Mutating a minibinder against a Katanobacteria tetratricopeptide repeat protein

The target was a tetratricopeptide repeat protein from Katanobacteria.

Target sequence: MSDLKTQIRAARDERETGDPKKALEMFLEIDKSQLDPNQVFDYLGELGLTYWHLKDYPKARTTFEEALAYAEKTNNKSYSAVALRHLARPEFNSESPDNAVSLARQARDLAFEAGRQDLAWFDHGVVTTLIFNKASFDEIKKWFDIEAEDLYNTSRNTKDDIAKWVWTCGLLIDRSHVFDSIADLYIALMIAEQFNLARRKEQIEEMISKFNNK

Starting binder sequence: GFYDDDFRDDFRKVRKIYESLSPEAREKFSRLPEEIRQLLKELTKVSSSDDEDKEEKEEEIEDKIVKALRKIDRIEEEAARKSKGSKSKFKDLF

Structure prediction before any mutation:
């Protein structure tokens, strides 16, 4: 049997650099009954994010809720942080922007307490939920500065090059909101194109289109 | 060169911000995206190599990319402050 961890990573890489519909097919072909505990959580998080990117928000939510239940069953602070970060997304909190902010902040606190190195990803979640909640410029800017510092000093040192540049694109997307600057979206697009980050490219192009239409 | 037509066209759409910058800041703002593009190309070339000091070279290039990104942060922050601390005035620069 091929390494299931490798299969999960291959499907995730396909989502980020290739075709998310193909990535979904790859995830659904993985036999969940053969995953060990750590792999179950990783699988659910990556599958949920794939549904989310494909805009299948009901299935994304159900998958992330299963991940949260798994994190609770295993009493794993690090897993709880990741699951809460996913569930904080505005698409799951459309009627309660305050709840989205609360979940994103809880996730970031848990990630820090668990000693996670990918804090910039959690900070991005706080920034995006603050923007969704129409928080003050000062509050959004505060968390943007935290995101930038965590990315520039810590999270960029990861050996996961796909994640590093995905997070860098995320920072620039957030900067475009903070400063109302389409130029930041084009810098993010340069990065996405250089590293073949197809998912980020699609997201950034949609944002550029929305920027041009307002 | 750069992906010049697409980037230049969209840069025109932020022209109001560009015109509000001092001559020195204009030069930095216009130069930094191309500097980043060239650094990204160099990073990809090094990453594809078999050089023994590959990881050290990658870190050096990444440090330069981060420095360029921080310079853009400062330029945009200064432009926002000169808008009298109002997000509505910053939006008027577009």
């Amino acid at each position: 049997m091929s390494d299931l961890k490798t299969q999960i990573r291959a499907a995730r890489d396909e989502r980020e650099t290739g075709d998310p519909k193909k990535a979904l097919e790859m995830f659904l072909e993985i036999d969940k009954s053969q995953l060990d505990p750590n792999q179950v959580f990783d699988y659910l998080g990556e599958l949920g994010l794939t549904y989310w990117h494909l805009k299948d928000y009901p299935k994304a939510r159900t998958t992330f809720e299963e991940a949260l239940a798994y994190a609770e069953k295993t009493n794993n602070k690090s897993y709880s942080a990741v699951a809460l970060r996913h569930l904080a997304r505005p698409e799951f909190n459309s009627e309660s922007p305050d709840n989205a902010v609360s979940l994103a902040r809880q996730a970031r606190d848990l990630a820090f307490e668990a000693g996670r190195q990918d804090l910039a990803w959690f900070d991005h979640g706080v920034v995006t939920t603050l923007i969704f909640n129409k928080a003050s410029f000062d509050e959004i800017k505060k968390w943007f500065d935290i995101e930038a510092e965590d990315l520039y000093n810590t999270s960029r040192n990861t050996k996961d090059d796909i994640a590093k540049w995905v997070w860098t694109c995320g920072l620039l997307i957030d900067r475009s909101h903070v400063f109302d600057s389409i130029a930041d979206l084009y810098i993010a697009l340069m990065i996405a194109e250089q590293f073949n980050l197809a998912r980020r490219k699609e997201q950034i192009e949609e944002m550029i289109s929305k920027f041009n239409n307002k | 060169g750069f992906y010049d037509d697409d980037f230049r066209d969209d840069f025109r759409k932020v022209r109001k911000i560009y015109e509000s910058l001092s001559p020195e800041a204009r030069e930095k703002f216009s130069r930094l995206p191309e500097e980043i593009r060239q650094l990204l190309k160099e990073l990809t070339k090094v990453s594809s190599s078999d050089d023994e000091d590959k990881e050290e070279k990658e870190e050096e290039i990444e440090d330069k990319i981060v420095k360029a990104l921080r310079k853009i942060d400062r330029i945009e922050e200064e432009a926002a402050r000169k808008s009298k601390g109002s997000k509505s005035k910053f939006k008027d620069l577009f």

Nothing was measured experimentally; all structures and binding outcomes were computational predictions.

In step 1, the T44V, S47K and E76Q variant was set against the starting design, and its predicted binding was superior. Binder E76, on helix 4, had formed a salt bridge with target R175 but sat near the negative target D184. Neutral Q76 gave up the bridge and hydrogen-bonded to D184, plausibly relieving repulsion, while still touching target F179 and S181. On binder helix 3, V44 traded a hydrogen bond to target Q194 for packing, and K47 reached target residues that serine had not, pairing with D161 and lying against F195. All three mutations were carried forward, though none could be credited alone.

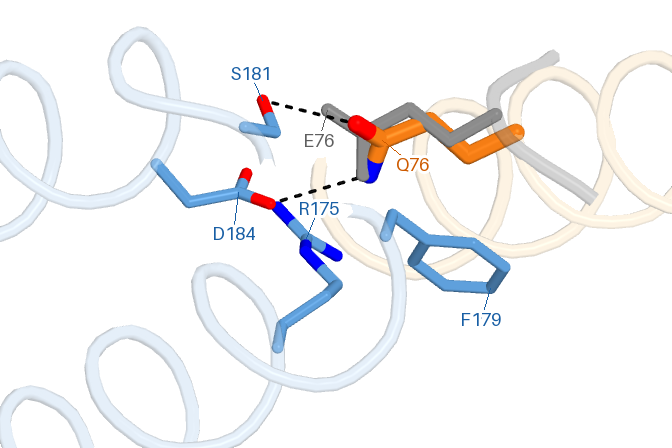
Binder E76Q is shown with target R175, F179, S181 and D184, the old side chain in gray, the new one in orange and the target residues in blue. In every panel, a dashed line is a polar contact in that particular model; the text counts only contacts that most of the models share.

Step 2 introduced R37W, K47N and R70M, which greatly weakened the predicted association relative to the best design so far. Binder R37 had rested on target M190, while binder K47 and R70 had paired with target D161 and E149. The variant could not be placed reliably on the target, so its contacts were unknown, but losing two complementary charges was a plausible cause. The mutations were dropped.

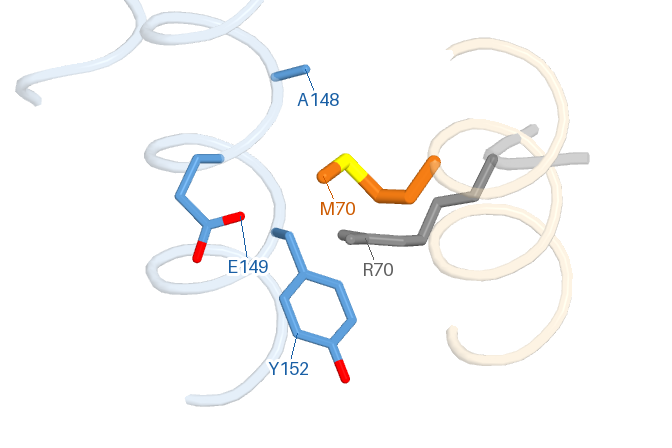
Binder R70M is shown with target A148, E149 and Y152.

In step 3, the model suggested that D6T, L43A and E62L left affinity far lower than before. Binder D6 had no lasting contact, but binder L43 and E62 had both leaned on target W165, and E62 had also paired with target K164. No dependable complex emerged, perhaps because alanine offered the tryptophan less surface and leucine could not form the salt bridge. The step 1 design was retained.

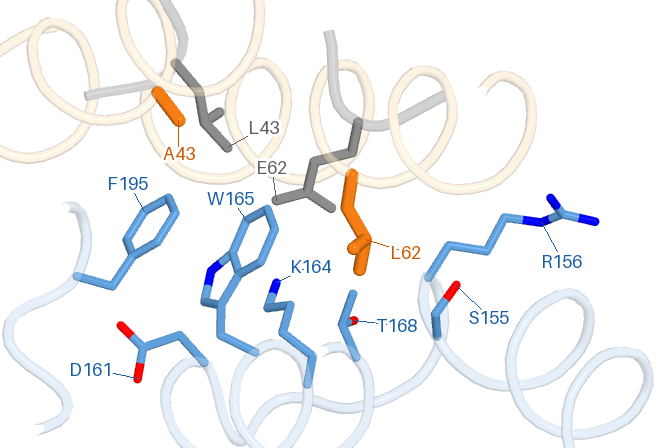
Binder E62L and L43A are shown with target residues including D161, K164, W165 and F195.

Step 4 combined S20L, R70K and R81Y, and the computed outcome was a more stable complex. Binder position 20 stayed out of contact, and K70 preserved arginine's salt bridge to target E149 and its packing on target Y152. On binder helix 4, R81 had lacked a steady partner, whereas Y81 packed against target F137 and hydrogen-bonded to target D138. A ring bearing a hydroxyl suited that mixed patch, although its effect was not isolated. Elsewhere, binder D73 gained a bridge to target K141 while approaching the negative target D145, and binder L40, L69 and I72 lost some packing. This variant became the best design so far.

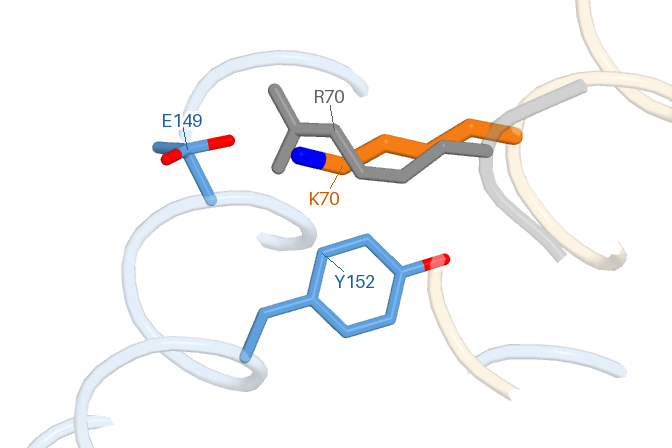
Binder R70K is shown with target E149 and Y152.

In step 5, the K16E, L43I and Q76S variant was compared with that design, and its predicted binding was far inferior. Reversing the charge of binder K16, on helix 2, removed a salt bridge to target D180. Binder I43, branched closer to the backbone than leucine, only grazed target W165. The short binder S76 still met target F179 but lost the hydrogen bonds to target S181 and D184. Contacts regained by binder L69, I72 and D73 apparently did not compensate, and the variant was discarded.

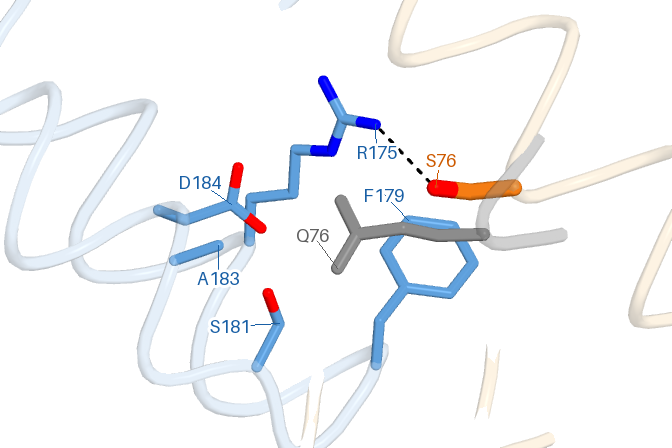
Binder Q76S is shown with target R175, F179, S181, A183 and D184.

Step 6 brought F29Q, E62I and K70L, which sharply weakened the modelled association. Binder F29 had touched target A183, and binder E62 and K70 had formed salt bridges with target K164 and E149. The new arrangement was too uncertain to read, but hydrophobic replacements could supply neither bridge, echoing steps 2 and 3. None of the mutations was kept.

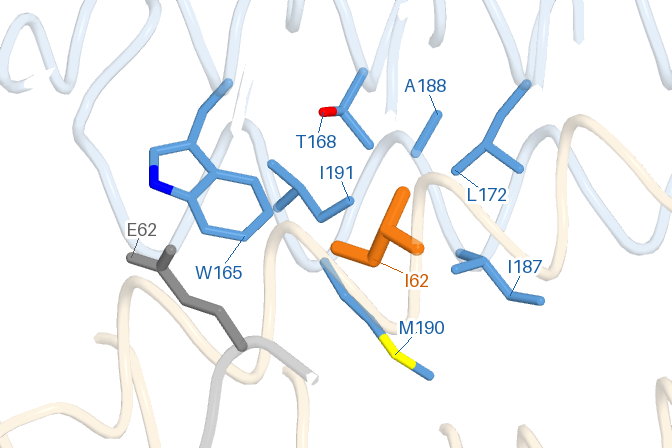
Binder E62I, with the variant laid onto the earlier design's pose, is shown with target residues including W165, T168 and L172.

For F11L, R15G and P33T in step 7, the model suggested that affinity stayed about where it was. Binder positions 11 and 15, on helix 2, had little or no contact before or after. On helix 3, binder T33 kept proline's contact with target I187 and added target M190. The binder shifted, bringing its I17 against target F179 and its I72 against target R175, while its D73 lost the bridge to R175. Gains and losses may have cancelled, and the step 4 design stayed in place.

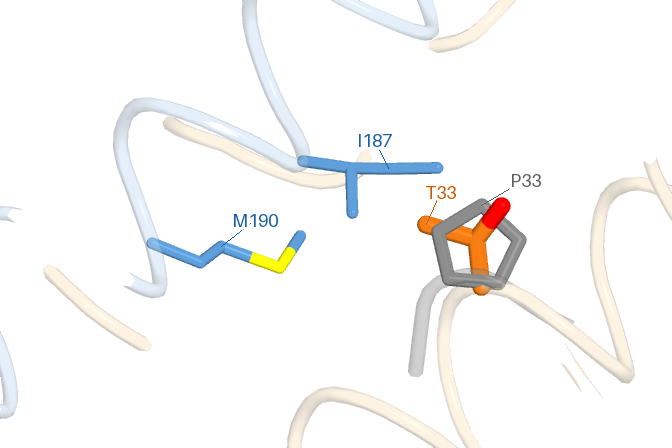
Binder P33T is shown with target I187 and M190.

Step 8 tried K47H, L69R and E77P, and the predicted outcome was a much less stable complex. Binder K47 had paired with target D161, binder L69 had nestled against target L172, and binder E77 had bridged to target K141. With no trustworthy structure, only chemistry offered reasons: histidine is mostly uncharged, arginine brought charge to a hydrophobic contact, and proline could have disrupted helix 4. The set was rejected.

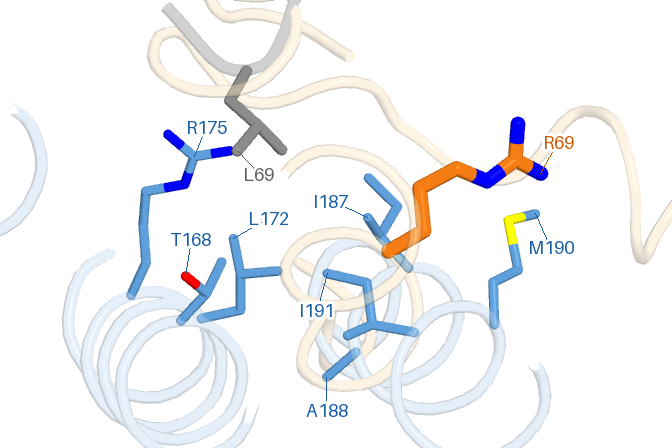
Binder L69R, with the variant laid onto the earlier design's pose, is shown with target residues including L172, R175 and I187.

In step 9, the L40F, D63R and A80S variant was set against the best design so far, and its computed binding was much poorer. Binder L40 had fitted against target M190, I191 and Q194, binder D63 had paired with target R156, and binder A80 had touched target F137 and F179. The variant's placement was unresolved. Crowding at 40, repulsion at 63 or added polarity at 80 could each have contributed, and all three mutations were dropped.

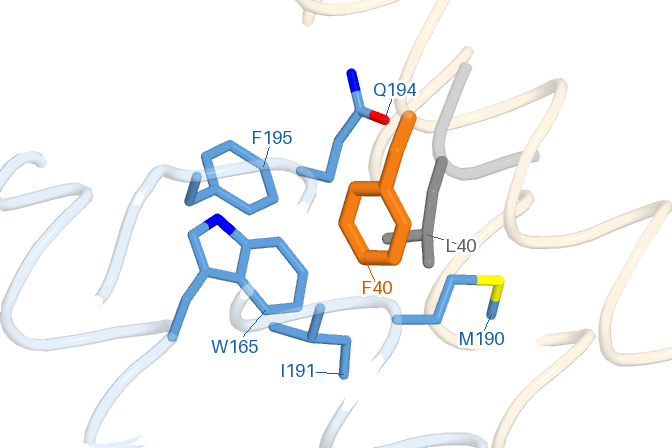
Binder L40F is shown with target W165, M190, I191, Q194 and F195.

In step 10, K16H, E62D and I72R greatly weakened the predicted association. Binder K16 and E62 had paired with target D180 and K164, while binder I72 had only brushed target R175, D184 and I187. New contacts could not be assigned. Aspartate kept the charge at 62 but may have lacked the reach, histidine may have lost the bridge at 16, and R72 may have repelled target R175. The variant was set aside.

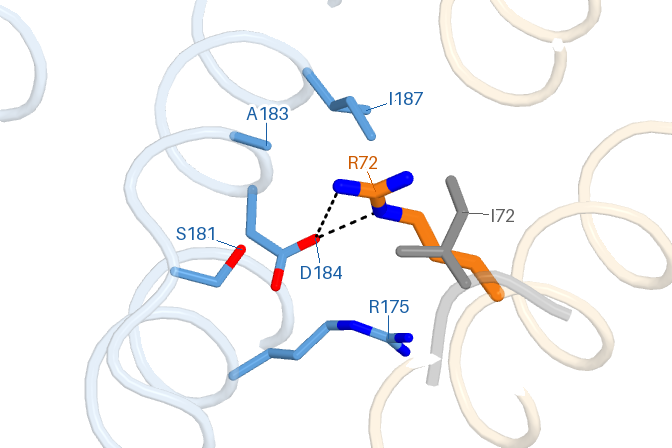
Binder I72R is shown with target R175, S181, A183, D184 and I187.

In step 11, the model suggested that L43I, K47Y and E62D left affinity far lower. The original binder residues had together covered the target patch of D161, K164, W165 and F195, and the variant found no well-defined position. Although L43I and E62D looked conservative, each had now appeared in two large declines, hinting that shape and length mattered here. Tyrosine also removed the charge facing target D161. Nothing was carried forward.

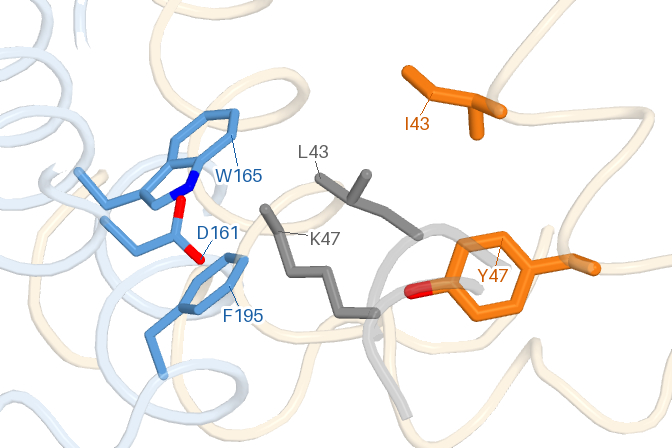
Binder K47Y and L43I, with the variant laid onto the earlier design's pose, are shown with target D161, W165 and F195.

Step 12 made K13P, K47H and E77R, and the computed outcome was a less stable complex. Binder P13 lost a faint contact with target I182. Binder H47 only skimmed target D161, without lysine's salt bridge or its packing on target F195. Binder R77 gained a bridge to target D145 but now faced the like-charged target K141, exchanging one mismatch for another. Binder D73 also lost its bridge to K141, and binder Y81 its packing on target F137. These losses probably outweighed new packing by binder L40 and I65, and the mutations were not kept.

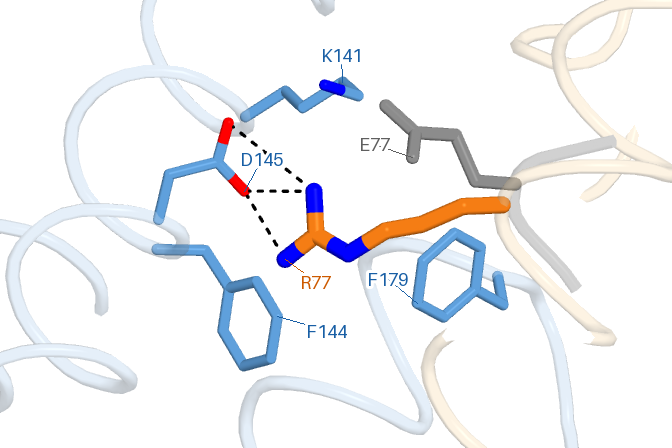
Binder E77R is shown with target K141, F144, D145 and F179.

In step 13, the R8V, D63H and D73F variant was compared with the best design so far, and its predicted binding was far inferior. Binder R8 had no regular partner, but binder D63 had paired with target R156, and binder D73 with target K141 and R175. No reliable binding geometry was found, plausibly because those basic target residues had lost acidic partners. The variant was discarded.

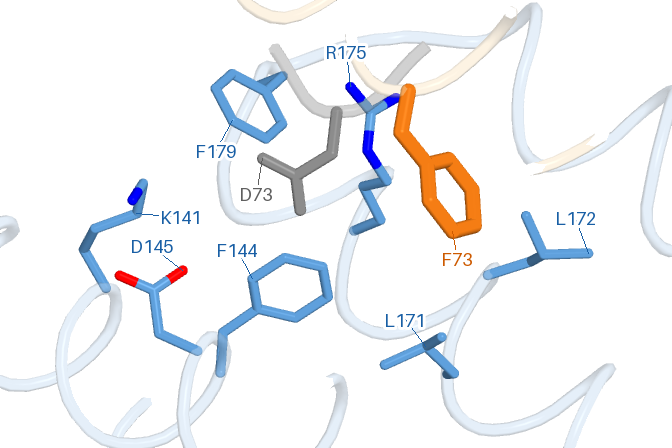
Binder D73F is shown with target residues including K141, D145 and R175.

Step 14 introduced K13D, F29R and K67A, which left the predicted association about the same. Binder K13 had scarcely reached target I182, and neither D13 nor either residue at 67 held a contact. Binder R29 lightly touched target S181 and A183, where phenylalanine had packed against A183. The binder shifted: its D73 lost both salt bridges, while its E62 gained one with target R156 and its I17 and L40 gained packing. The mutated positions seemed tolerant, but the step 4 design was retained.

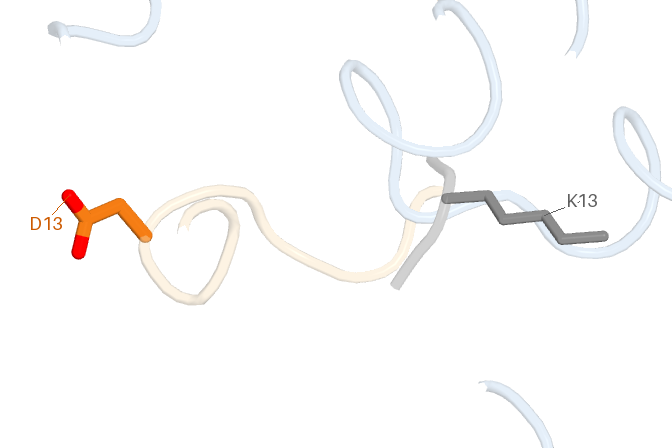
Binder K13D is shown with the old binder laid onto the new pose and no target residue close enough to be drawn.

In step 15, the model suggested that R37Q, L40Y and L43R left affinity much lower than before. These binder helix 3 positions had covered a largely hydrophobic target surface formed by W165, M190, I191 and Q194. The variant could not be positioned with confidence. A bulky ring at 40, as in step 9, or a charge in place of leucine at 43 may have spoiled the fit, and the mutations were dropped.

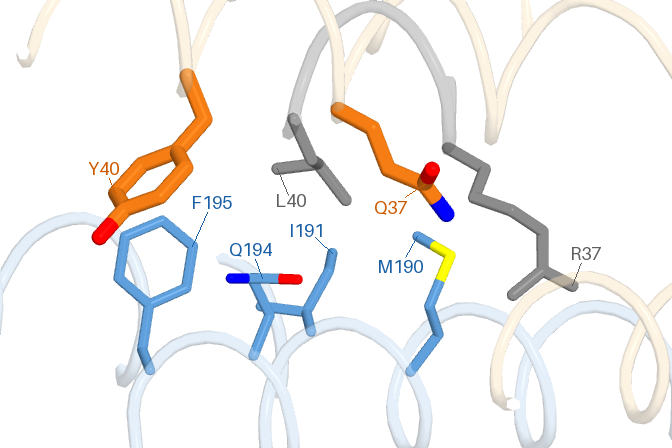
Binder L40Y and R37Q are shown with target M190, I191, Q194 and F195.

The best design overall was that of step 4, carrying S20L, T44V, S47K, R70K, E76Q and R81Y. It was predicted to bind far better than the starting design, with a confidently modelled interface.

Final binder sequence: GFYDDDFRDDFRKVRKIYELLSPEAREKFSRLPEEIRQLLKELVKVKSSDDEDKEEKEEEIEDKIVKALKKIDRIQEEAAYKSKGSKSKFKDLF

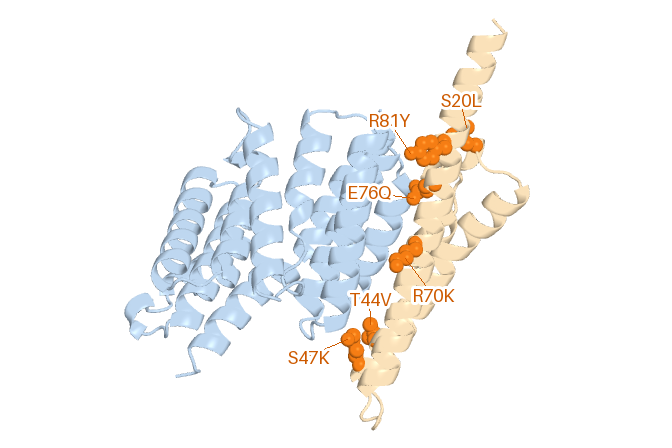
The whole final complex is shown with the target in pale blue, the binder in pale orange and the side chains that differ from the start as orange spheres.

Because mutations always came in groups, the preferences of single positions remained inferences. The predictions favored an interface carried by binder helices 3 and 4, supported by binder K16 opposite target D180. On helix 3 they favored leucines at 40 and 43 against target I191 and W165, valine at 44, and lysine at 47 to reach target D161 and F195. On helix 4 they favored complementary charges: glutamate at 62 for target K164, aspartate at 63 for target R156, a basic residue at 70 for target E149, and acids at 73 and 77 for target R175 and K141. They also favored leucine at 69 against target L172, neutral glutamine at 76 beside target D184, and tyrosine at 81 against target F137 and D138. They disfavored variants that removed or reversed those complementary charges, shortened binder residue 62 or 76, put an aromatic ring at 40, replaced L43, or placed arginine at 69 or 72.